The target, a DUF5071 domain-containing protein from Pseudomonadota: MCSDLAALLPRDKFDTERAEAIVALGFPAVEPIVPALLEWMQDMNWPVAQVLQPFLAGIGTPLYPHLRRILQADDDV

The starting design, an 82-residue minibinder: PPPGRVPMIMSREFAEYLVEGLKKLAEKYPELELVIEEEDLGDDRVRVTVRSKKPGMREAFIEVLVEILQIQAEGLEILQNQ

Computed backbone of the complex, before any changes:
């Protein structure tokens, strides 16, 4: 089921095995968890962030709705 | 409602690459009045924050976020090849 993607989320900043599995599965397959992946970009010193960053950067235009949603959350008060 | 804001923590060396690219990005989007802030956290950690002074410029700031991702990818490739 689609909830299996949540099990791929890295468990900590060193869980590069899950980060690499996410990259291997690819976009759009991992699209439901992309907002959670973007949160890893807060600290580029984290090994997980370094694995995920090039993958997220390569998504391109399909990333826009997820970025828009994050910005709208700041507007919902 | 606050305008767009994205804080990022990184090494000092990576921050130097990112800030240079961010300055060019700020010139590309003058209507956003982007502000680039750097805070030295110690232990080779720097917080770089990019924020806009202009509320309601959401779609343009999304473009900024996408370009930041590209600059980060370039910086990672350069620094990881040292």
């Amino acid at each position: 089921m689609c909830s299996d993607l949540a099990a791929l989320l890295p468990r900590d900043k060193f869980d590069t095995e899950r980060a690499e599995a996410i990259v291997a599965l690819g976009f759009p397959a991992v699209e439901p968890i992309v907002p959670a992946l973007l949160e890893w970009m807060q600290d580029m010193n984290w090994p997980v962030a370094q694995v995920l960053q090039p993958f997220l950067a390569g998504i391109g235009t399909p990333l826009y709705p997820h970025l828009r949603r994050i910005l709208q959350a700041d507007d919902d008060v | 409602p606050p305008p767009g804001r994205v804080p990022m923590i990184m090494s000092r060396e990576f921050a130097e690459y990112l800030v240079e690219g961010l300055k060019k990005l700020a010139e590309k989007y003058p209507e956003l009045e982007l502000v680039i802030e750097e805070e030295d956290l110690g232990d080779d950690r720097v917080r770089v924050t990019v924020r806009s002074k202009k509320p309601g410029m959401r779609e343009a700031f999304i473009e900024v976020l996408v370009e930041i991702l590209q600059i980060q990818a370039e910086g990672l490739e350069i620094l990881q090849n040292q």

The site had two parts. The binder's first strand paired with the target backbone at Gln42 and Met44, while its second helix lay across the target's helices from Gln50 to Leu71. All structures and binding outcomes here were computed, and none was measured. Each step modified the baseline, meaning the best design so far.

Step 1 was p.Glu59Leu + p.Leu69Met, in the second helix. Glu59 formed a salt bridge with target Arg68, while Leu69 touched target Ala57 and made a backbone hydrogen bond to target Gln53. Once both changes were in, predicted affinity was much lower. The binder could no longer be placed reliably, perhaps for want of the salt bridge, though either change could have been responsible.

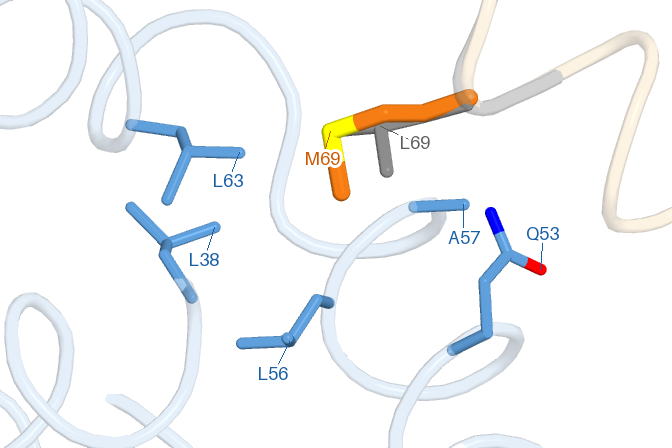
The p.Leu69Met change, old side chain gray and new orange, with target Leu38, Gln53, Leu56, Ala57 and Leu63 in blue. Only one of the repeated predictions is pictured each time, with dashes for its possible hydrogen bonds; the discussion ignores those that don't recur across predictions.

Step 2, p.Ile62Gln, replaced a helix residue nestled against target Tyr64, Leu67, Arg68 and Leu71. It greatly weakened modelled binding. No dependable complex emerged, probably because a polar amide suited this greasy patch poorly.

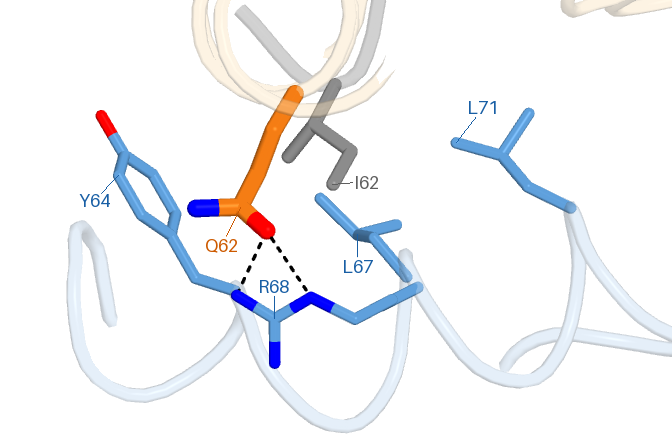
The p.Ile62Gln change among target Tyr64, Leu67, Arg68 and Leu71.

Step 3, p.Pro7Arg, altered a first-strand proline that grazed target Gln42. With arginine there, expected affinity increased, and this became the baseline. Arg7 also brushed target Asp76 and Val77, and binder Val6 gained packing against that valine. Removing proline may have relaxed the strand, and a positive charge may have suited the nearby aspartate.

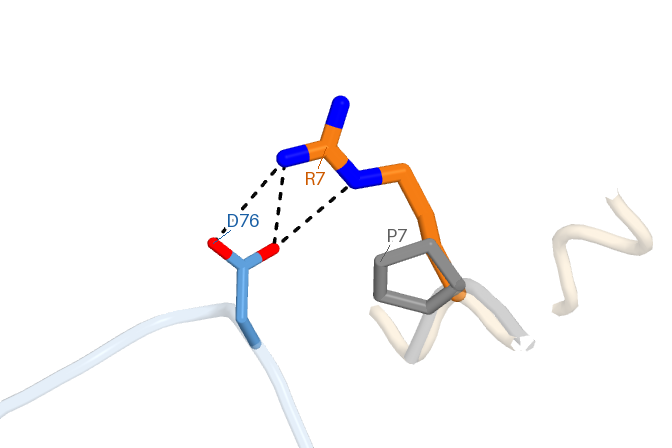
The p.Pro7Arg change beside target Asp76.

Step 4, p.Phe61Glu, swapped a helix ring that rested on target Leu71. Once glutamate was in, computed affinity was far lower. The binding mode became uncertain, plausibly because a charge could not replace hydrophobic packing.

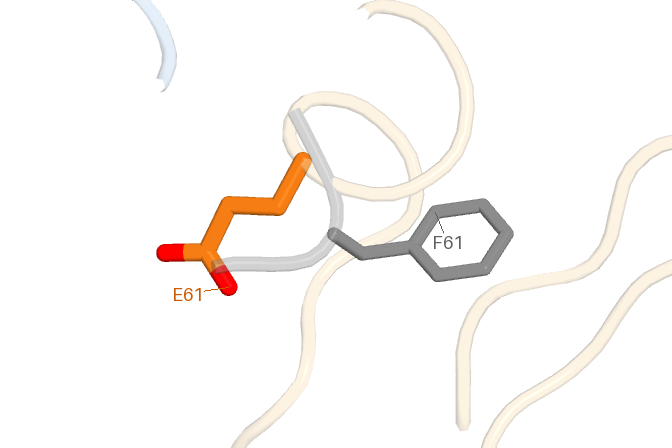
The p.Phe61Glu change, old binder overlaid on the new pose, with no target residue close enough to draw.

Step 5, p.Lys54Arg, involved a loop residue with no lasting target contact. It had essentially no effect on predicted binding, and the baseline stayed. Arginine kept the charge and likewise found no steady partner.

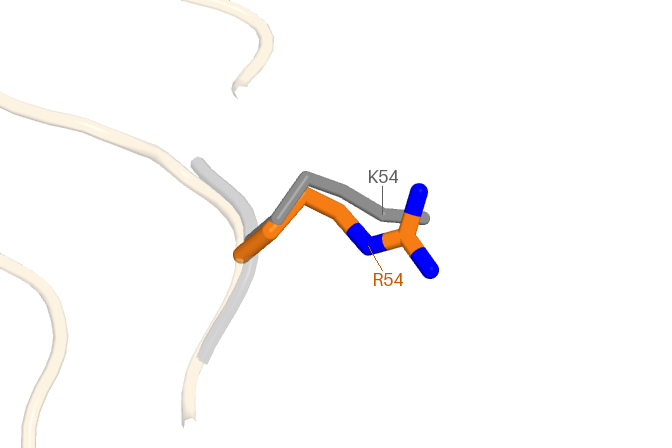
The p.Lys54Arg change, with no target residue within drawing range.

Step 6 was p.Met10His + p.Val66Leu. On the strand, Met10 skimmed target Met44 and Asn45; on the helix, Val66 leaned on target Tyr64. With this pair, expected affinity decreased. His10 packed against target Met44, Leu66 added target Gly60 and Thr61, and binder Arg45 gained a salt bridge to target Asp43. However, binder Phe14 left target Met44, and binder Glu63 lost its hydrogen bond to target Tyr64. Those losses may have outweighed the gains.

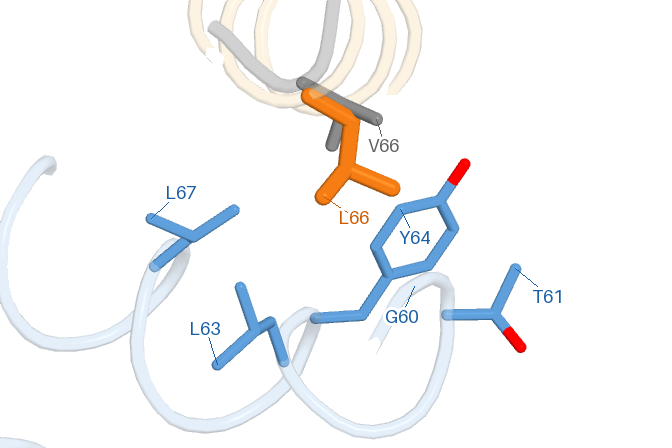
The p.Val66Leu change with target Gly60, Thr61, Leu63, Tyr64 and Leu67.

Step 7, p.Glu59Lys, reversed the charge that paired with target Arg68. Once lysine was in, predicted affinity was much lower. No trustworthy arrangement was found, consistent with repulsion replacing attraction.

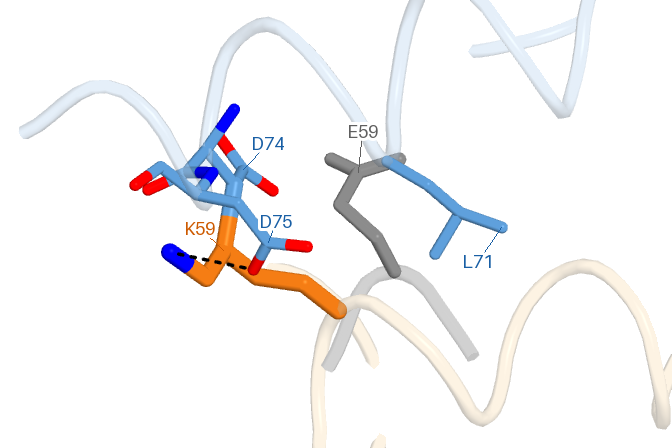
The p.Glu59Lys change, old binder overlaid on the new pose, with target Leu71, Asp74 and Asp75.

Step 8 was p.Ile62Val + p.Val66Met, a helical turn apart. Both old residues touched target Tyr64, and Ile62 also met target Leu67, Arg68 and Leu71. The pair improved modelled binding and was carried forward. Val62 kept the same partners, Met66 spanned target Leu63, Tyr64 and Leu67, and binder Glu59 added packing against target Arg68. Flexible methionine may have filled the hydrophobic patch better, although neither change was tested alone.

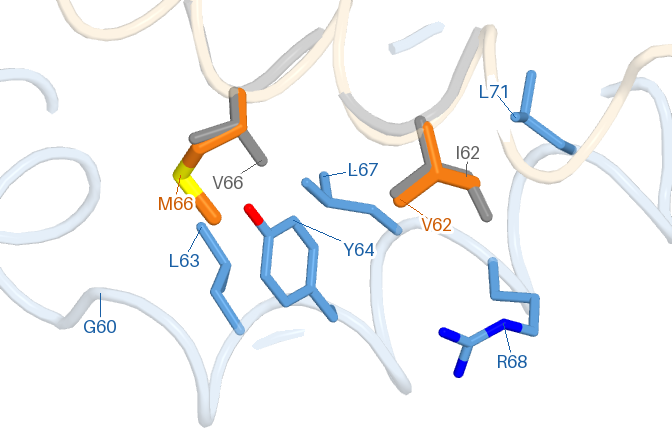
The p.Ile62Val + p.Val66Met pair with target Gly60, Leu63, Tyr64, Leu67, Arg68 and Leu71.

Step 9, p.Arg45Val, altered a third-strand residue in glancing contact with target Asn45. With valine there, expected affinity fell sharply. The same faint touch remained, so the contacts did not explain the drop.

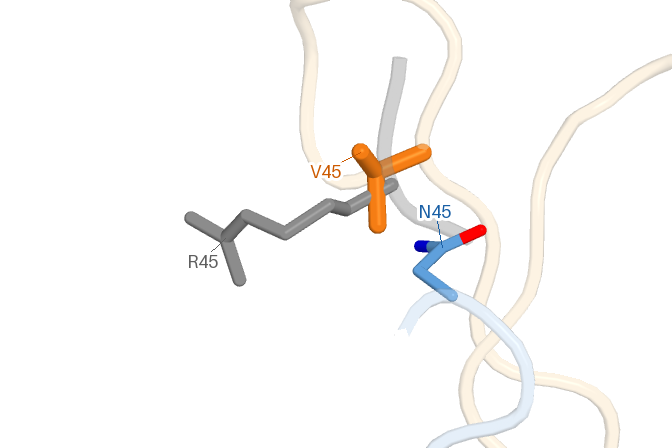
The p.Arg45Val change near target Asn45.

Step 10, p.Met8Ser, shortened a first-strand residue that only brushed target Met41, Gln42 and Val77. Once serine was in, computed affinity was far higher, giving a new baseline. Ser8 hydrogen-bonded to the backbone of target Met41 and Gln42. Its small hydroxyl probably reinforced the neighbouring strand pairing in a way methionine could not.

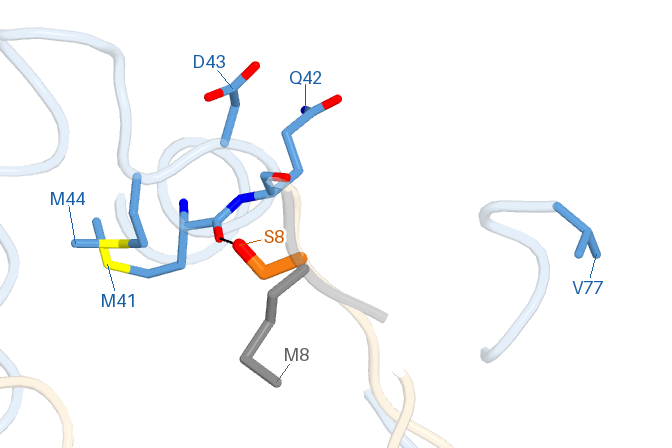
The p.Met8Ser change with target Met41, Gln42, Asp43, Met44 and Val77.

Step 11 was p.Val62Phe + p.Gln72Leu, both on the second helix. Val62 now sat against target Tyr64 and Arg68, while binder Gln72 touched and hydrogen-bonded to target Gln53. The pair severely weakened predicted binding and left the binder's placement in doubt. Crowding by the ring, loss of the hydrogen bond, or both could have been the cause.

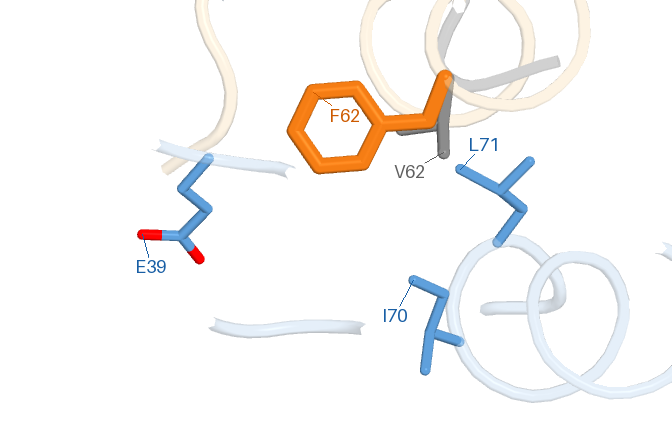
The p.Val62Phe change, old binder overlaid on the new pose, with target Glu39, Ile70 and Leu71.

Step 12 was p.Gln72Leu alone, replacing the amide that engaged target Gln53. With this single change, expected affinity decreased steeply, and no reliable complex formed in the prediction. Leucine's side chain cannot hydrogen-bond, which suggested that the polar link mattered.

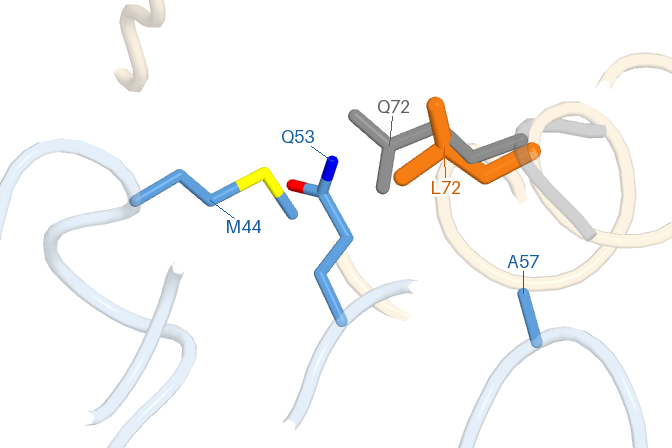
The p.Gln72Leu change, old binder overlaid on the new pose, with target Met44, Gln53 and Ala57.

Step 13 was p.Met66Tyr + p.Gln70Phe. Met66 covered target Leu63, Tyr64 and Leu67, and Gln70, a turn along, hydrogen-bonded to the backbone of target Ala57. Once both rings were in, modelled affinity was much lower. Tyr66 kept the packing and bonded to the backbone of target Ala57 and Gly60, but Phe70 scarcely reached that alanine. Binder Glu63 and Gln72 also lost their hydrogen bonds to target Tyr64 and Gln53, so the added bulk may have shifted the helix.

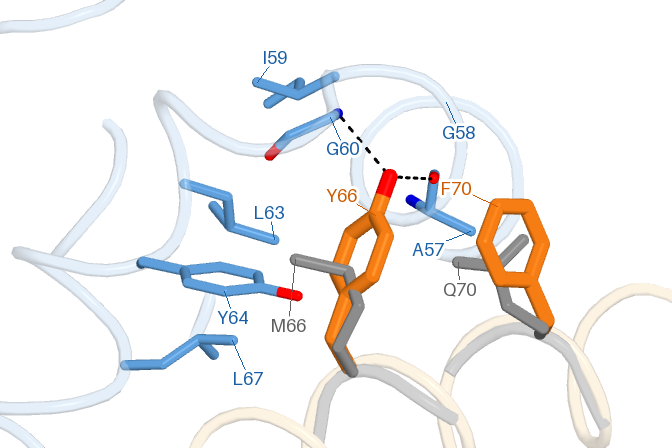
The p.Met66Tyr + p.Gln70Phe pair with target Ala57 through Gly60, Leu63, Tyr64 and Leu67.

Step 14, p.Arg5Lys, exchanged a first-strand residue salt-bridged to target Asp76. It left predicted binding about the same and was not kept. Lys5 only grazed target Leu71 and Asp74, while binder Leu69 gained contact with target Leu67. Either the bridge contributed little or the new packing offset its loss.

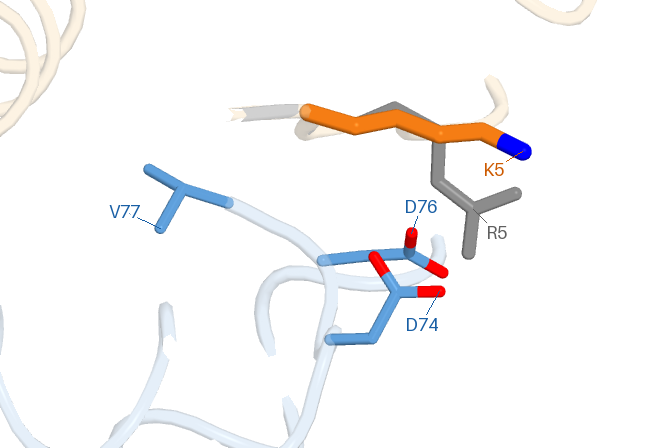
The p.Arg5Lys change near target Asp74, Asp76 and Val77.

Step 15, p.Arg45Met, returned to the residue that lightly touched target Asn45. With methionine there, expected affinity decreased, though the contact was unchanged. Both replacements here removed a positive charge, so attraction to target Asp43 was a possible, unproven factor.

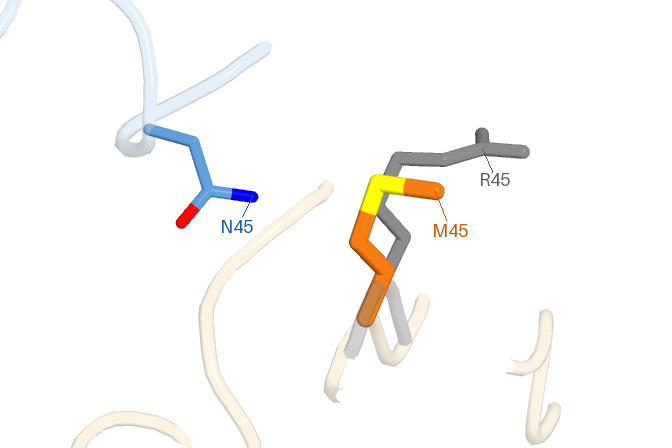
The p.Arg45Met change beside target Asn45.

Step 16 was p.Arg7Met + p.Val62Met. Arg7 skimmed target Asp76 and Val77, and Val62 rested on target Tyr64 and Arg68. Once both were replaced, computed affinity was far lower. Met7 kept the light contacts and Met62 added target Leu67, but binder Glu59 and Glu63 lost their packing against target Arg68 and Tyr64. Met62 may have displaced its neighbours, or the lost charge may have mattered.

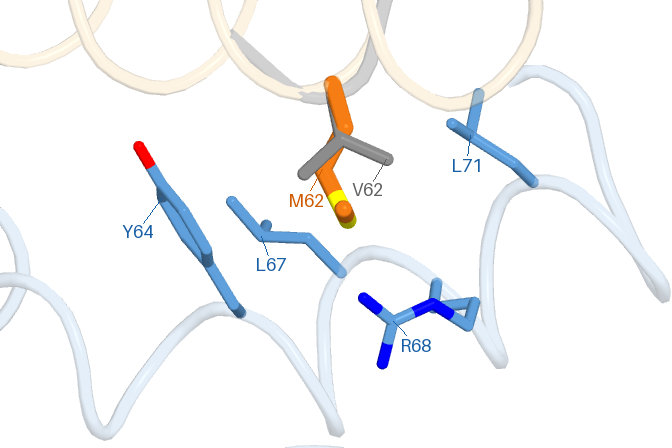
The p.Val62Met change among target Tyr64, Leu67, Arg68 and Leu71.

Step 17 was p.Ser8His + p.Glu63Trp. Ser8 bonded to the backbone of target Met41 and Gln42, while Glu63 touched and hydrogen-bonded to target Tyr64. The pair greatly weakened modelled binding, leaving no convincing bound structure. Both changes put bulky rings in place of hydrogen-bonding side chains, and either could have disrupted the fit.

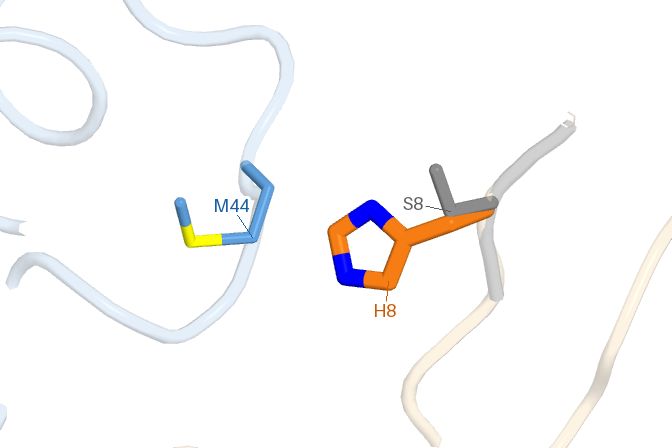
The p.Ser8His change, old binder overlaid on the new pose, with target Met44.

The best design came from step 10, carried p.Pro7Arg + p.Met8Ser + p.Ile62Val + p.Val66Met, and had a confidently modelled interface with far better predicted binding than the start: PPPGRVRSIMSREFAEYLVEGLKKLAEKYPELELVIEEEDLGDDRVRVTVRSKKPGMREAFVEVLMEILQIQAEGLEILQNQ

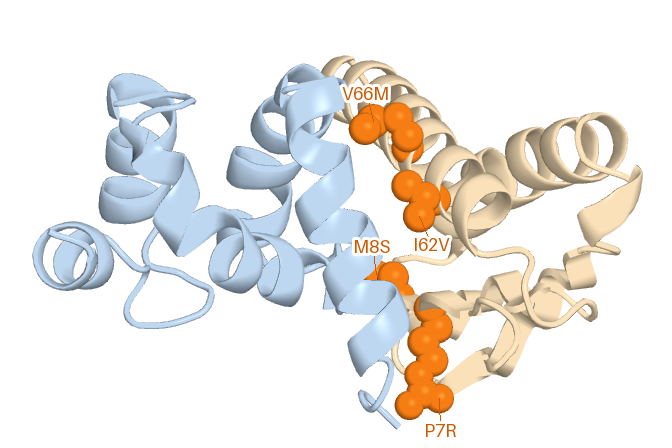
The whole final complex, target pale blue and binder pale orange, with side chains that differ from the start as orange spheres.

Against this target, the predictions favored a paired strand beside a closely fitted helix. On the strand, binder Ile9 supplied backbone bonds to target Gln42 and Met44, position 8 did best with a small hydrogen-bonding serine, and position 7 preferred arginine to proline. The helix presented hydrophobic Phe61, Val62, Leu65 and Met66 to target Leu63, Tyr64, Leu67 and Leu71, with a compact side chain at 62 and a flexible one at 66 favored as a pair. Binder Leu69 and Leu76 extended that face. Around it, binder Glu59, Glu63, Gln70 and Gln72 made polar links to target Arg68, Tyr64, Ala57 and Gln53, respectively.

The predictions argued against polar residues at binder positions 61 and 62, a positive charge at 59, and giving up Gln72 or Arg45. Larger side chains at 8, 62, 63 and 70, and tyrosine at 66, also fared poorly, though only tested in combinations. Extra packing tended to be favored only when the existing polar links survived.